Mutations in a minibinder against the S23 ribosomal protein

The target is the S23 ribosomal protein from Bacteroidota, or possibly one domain of it.

Target sequence: MQNYKDLIVWQKSHLLILDIYRIARKFPKEEQYILTSQLKRACLSVVLNIVEGCGKYTDADTANFFQTSLGSIQETEYCLLLSKELEYINTEEYTQLEKSTGAIKGMLIALIKRIRDRSN

Starting binder sequence: MTEEEKKARSQELIQGIEDLIAAIDDVEDIDELGDIYADAQFALEELYDIASPEDLQAGKERAQDALEEGDEWLDEFGDEYLERKRRRR

All structures here are computed, and every effect on binding comes from a calculation rather than an experiment.

1. The first candidate carries A38N, and predicted binding is much weaker than for the starting binder, the initial reference. A38, in binder helix 2, sits against target A110, L111 and R114. The mutant cannot be placed reliably, but a larger, polar side chain probably fits poorly in this close, largely nonpolar spot.

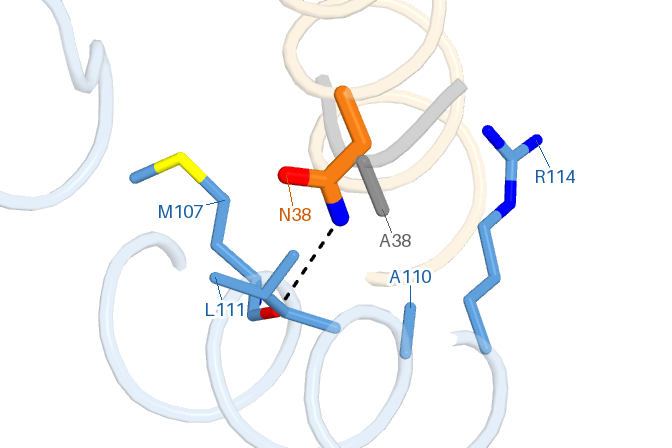
Binder mutation A38N beside target M107, A110, L111 and R114, with the old side chain gray, the new one orange and target residues blue. Each close-up shows one of several predicted models, with close polar atoms joined by dashes; some don't hold up in repeat predictions, and the text doesn't count them.

2. F42D is predicted to destabilize the complex greatly. The helix 2 phenylalanine covers target L111, R114, I115 and R118. Aspartate gives up that packing for a salt bridge to R114, while binder D35 loses its own bridge to that arginine. The new charge pair seems a poor substitute for nonpolar coverage.

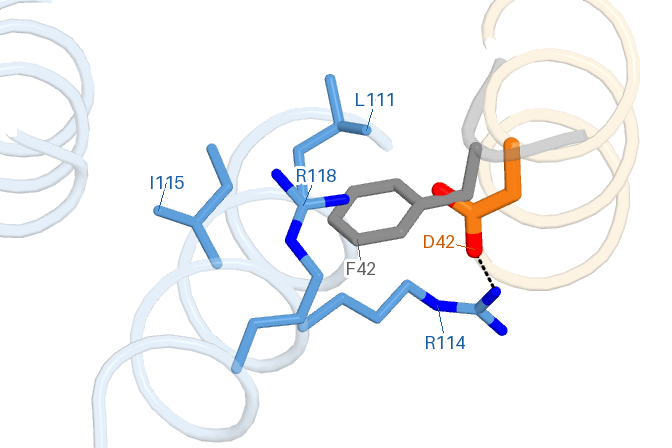
F42D with target L111, R114, I115 and R118.

3. With A40L, Q41E and D75E, predicted binding is essentially unchanged, and the reference stays. L40 makes fuller contact with target I8, and E41 keeps the hydrogen bond to the I8 backbone while adding one to target V9. Position 75 remains peripheral. Binder K60 loses its salt bridge to target D6, so gains and losses may cancel.

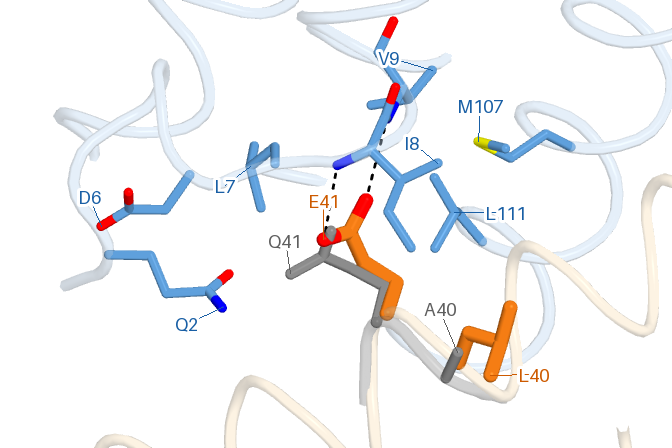
Q41E and A40L near target L7, I8, V9 and L111.

4. The candidate combining A38I, L44N and R86T scores far below the reference. No dependable binding geometry emerges. Isoleucine may crowd the site that suits A38, and threonine cannot reproduce the salt bridge from binder R86 to target E98, but neither effect is isolated. Binder L44 only grazes the target in the reference.

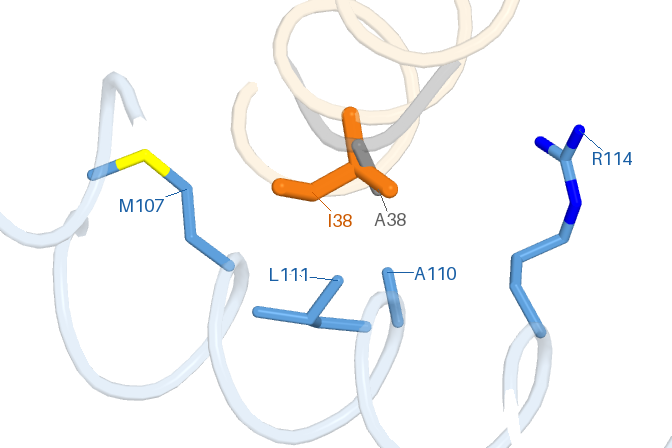
A38I with target M107, A110, L111 and R114.

5. Together, Y37E and L74Y sharply reduce predicted binding. In the reference, Y37 lies against target I8, K12 and M107, and L74, in helix 3, meets target K99. The mutant's placement is uncertain. Replacing an aromatic ring with a charge beside nonpolar residues is a plausible cause, though the bulkier Y74 may contribute.

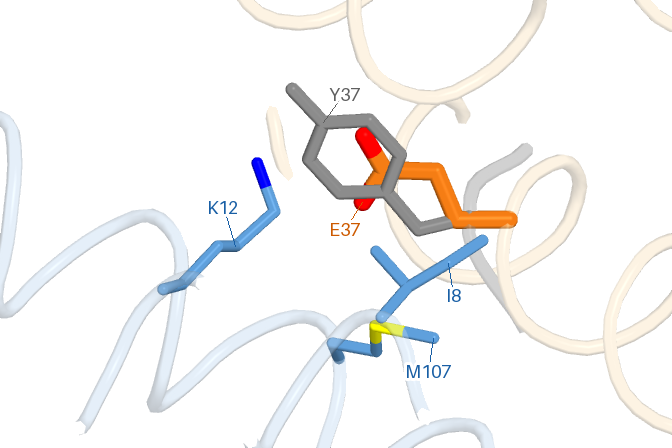
Y37E with target I8, K12 and M107.

6. E45K is predicted to be very harmful. The helix 2 glutamate forms a salt bridge with target R118. Lysine still lies against that arginine, now pairing two positive charges, so repulsion probably replaces attraction.

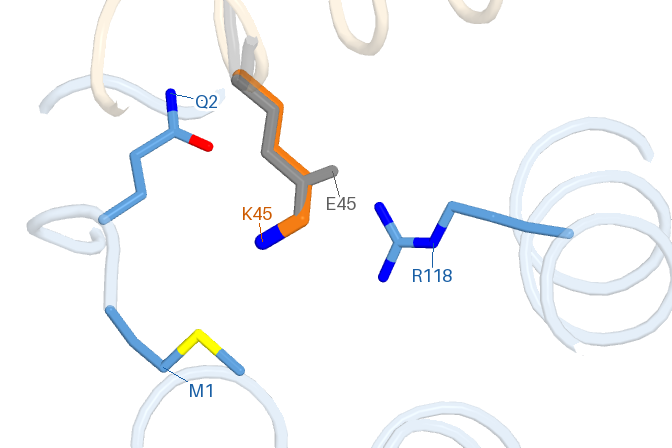
E45K with target M1, Q2 and R118.

7. For A38V, Q41M and L44I, predicted binding is weaker. V38 additionally reaches target M107, and M41 spreads over more nonpolar surface but cannot make the glutamine's hydrogen bond to the target I8 backbone. I44 has no consistent partner. The bridge from binder D35 to target R114 also disappears, as does binder F42's contact with target I115. The added packing apparently fails to offset these losses.

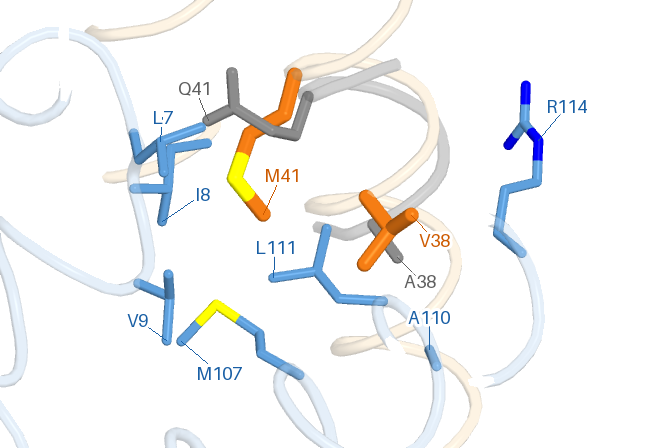
Q41M and A38V near target L7, I8, M107, A110 and L111.

8. The E45M candidate scores below the reference. Methionine rests against target M1 and forfeits the salt bridge to target R118. The penalty is smaller than with lysine, consistent with losing a favorable charge without introducing a repulsive one.

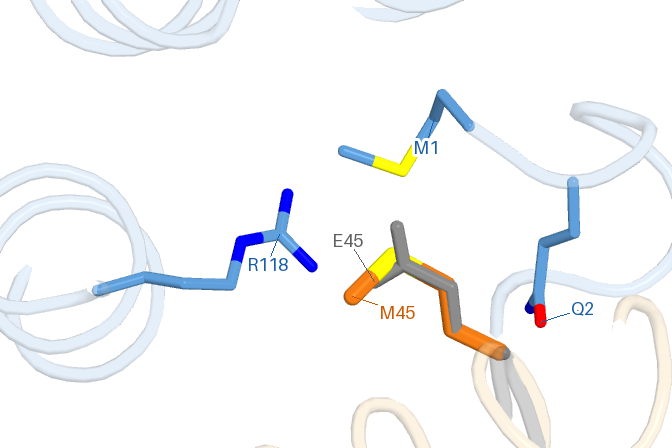
E45M with target M1, Q2 and R118.

9. With I30M, predicted binding is improved, and this candidate becomes the reference. The helix 2 residue keeps its contact with target G102 and exchanges A103 for K99. A longer side chain without isoleucine's branch near the backbone may lie more easily over the glycine and along the lysine's hydrocarbon stem.

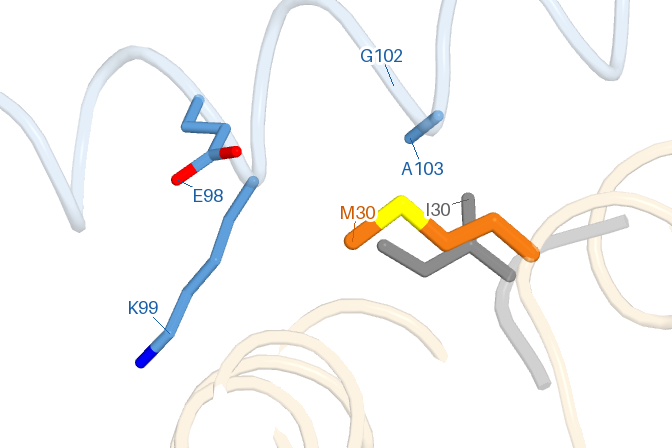
I30M with target E98, K99, G102 and A103.

10. Adding L44I, Y48H and D71S makes predicted binding much weaker. I44 remains marginal, and H48 meets target Q2 as tyrosine does. Serine at 71, in helix 3, loses the salt bridge to target K12, and binder Q41 loses a hydrogen bond to Q2. These polar losses are the likeliest explanation, although the mutations are not separated.

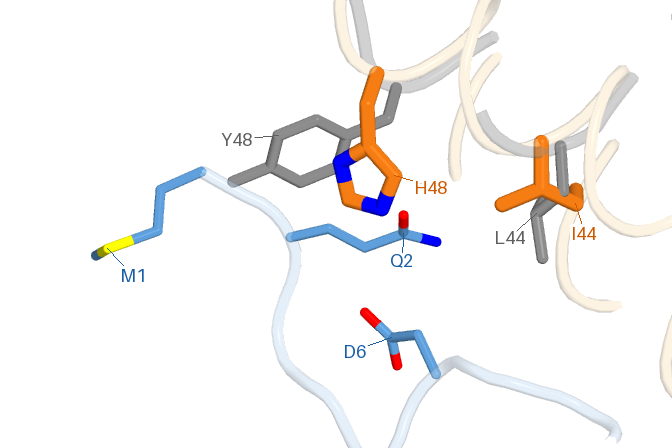
Y48H and L44I near target M1, Q2 and D6.

11. M30F, Y37W and F42M are jointly predicted to stabilize the complex, and all are carried into the new reference. F30 retains target K99 and G102. W37 keeps the tyrosine's partners and adds target A103, while M42 covers target R114, I115 and R118 but leaves L111. Binder E45 trades its R118 bridge for contact with target M1 and a hydrogen bond to the target Q2 backbone. Broader aromatic packing may help, but no single mutation can be credited.

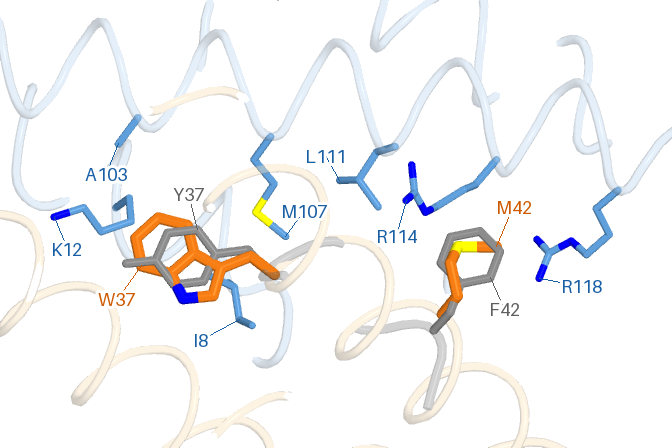
F42M and Y37W near target I8, K12, A103, M107, R114 and R118.

12. The candidate with A51K and L67A scores above the reference and replaces it. Position 51, in a loop, has no persistent target contact before or after. In helix 3, A67 gives up the leucine's packing against target Q11 and K12, keeps I8, and forms a backbone hydrogen bond to K12. Binder Q41 gains a hydrogen bond to the target D6 backbone. The smaller residue might allow closer seating, though a contribution from K51 cannot be excluded.

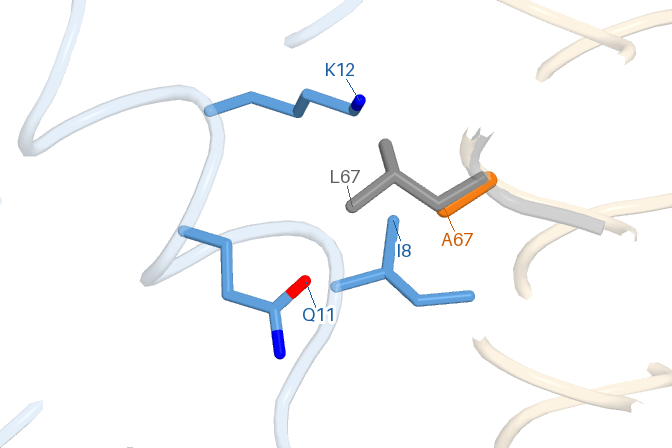
L67A with target I8, Q11 and K12.

13. D35E with E45D leaves predicted binding about the same, and neither is kept. E35 preserves the salt bridge to target R114. D45 bridges to target R118 in place of the Q2 backbone bond, and binder Q41 loses its bond to target D6. Both positions seem to accept either acid.

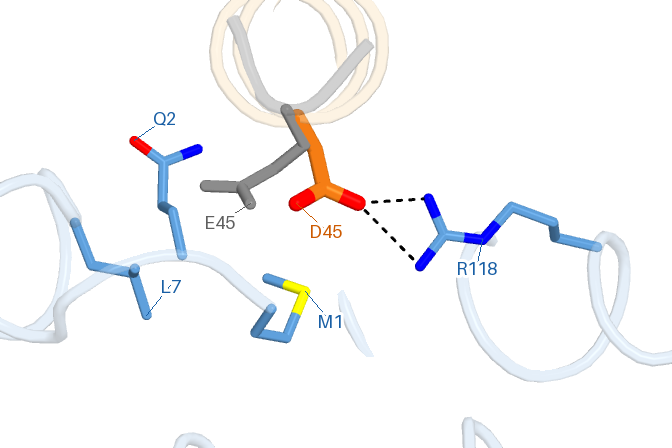
E45D with target M1, Q2 and R118.

14. E45S and D79S together are predicted to destabilize the complex severely. The model finds no trustworthy arrangement of the chains. In the reference, E45 engages target M1 and Q2, and D79, in helix 3, pairs with target K99. Removing both acids probably weakens widely separated anchors, in unknown proportions.

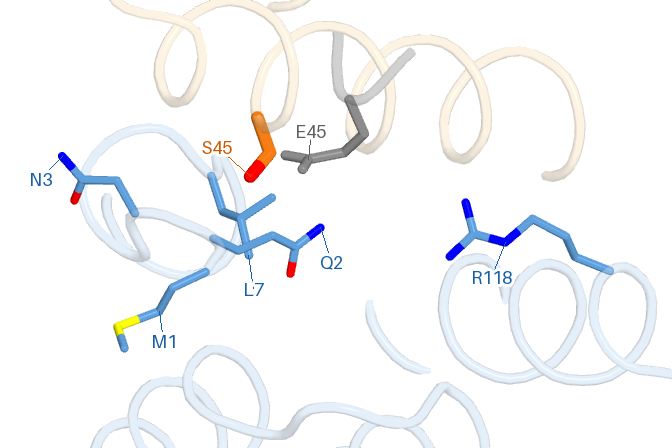
E45S with target M1, Q2, N3 and R118.

15. A63V is predicted to be harmless, with no clear gain, and the reference stands. Valine turns a glancing helix 3 contact with target I8 into real packing. Binder W37 and A67 already contact I8, which may leave little to gain.

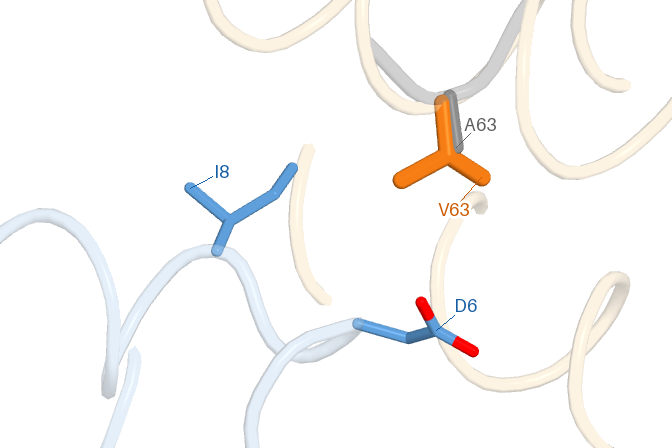
A63V with target D6 and I8.

16. When D35E accompanies A63V, predicted binding is again unchanged. E35 bridges to target R114 as aspartate does, and V63 lies against target I8. Since A63V alone is neutral, the longer acid appears neutral too. Neither mutation is retained.

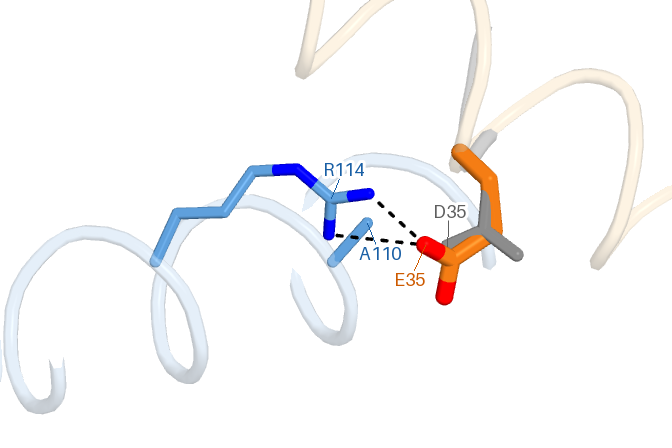
D35E with target A110 and R114.

The best design is candidate 12, which differs from the start by I30F, Y37W, F42M, A51K and L67A. Its predicted binding is much stronger than the starting binder's, and its interface is modelled with confidence.

Final binder sequence: MTEEEKKARSQELIQGIEDLIAAIDDVEDFDELGDIWADAQMALEELYDIKSPEDLQAGKERAQDAAEEGDEWLDEFGDEYLERKRRRR

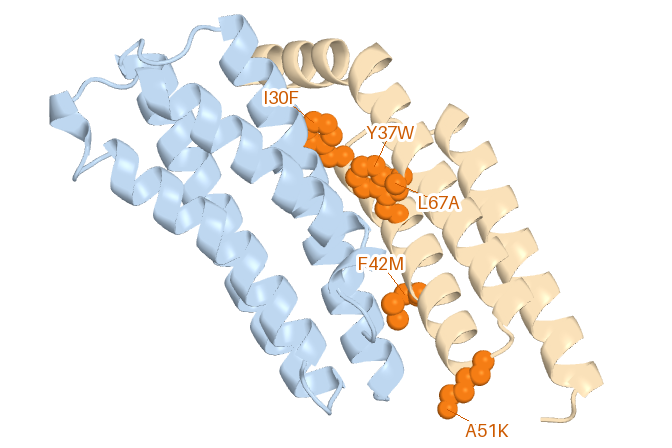
The final complex, with the target pale blue, the binder pale orange and the side chains that differ from the start as orange spheres.

Against this target, the predictions favor a largely nonpolar center on binder helix 2: methionine or phenylalanine at 30 over target K99 and G102, an aromatic at 37 against target I8 and M107, alanine at 38 against target A110 and L111, and phenylalanine or methionine at 42 along target R114 and R118. A side chain at 41 that hydrogen bonds to the target backbone appears useful, as may alanine at 67.

Around this center, the predictions favor an acid at binder position 45, near the target's N-terminus and R118. The best model also pairs binder D35 and D39 with target R114, D71 with target K12, D79 with target K99, K60 with target D6 and R86 with target E98, though these bridges are not tested by single substitutions that remove the charge. The clearest things to avoid are asparagine at 38, aspartate at 42, and lysine or methionine at 45. Larger nonpolar residues at 38, glutamate at 37 and serine at 71 or 79 are suspect only from combined mutations, and extra packing against target I8 from position 63 brings no predicted benefit.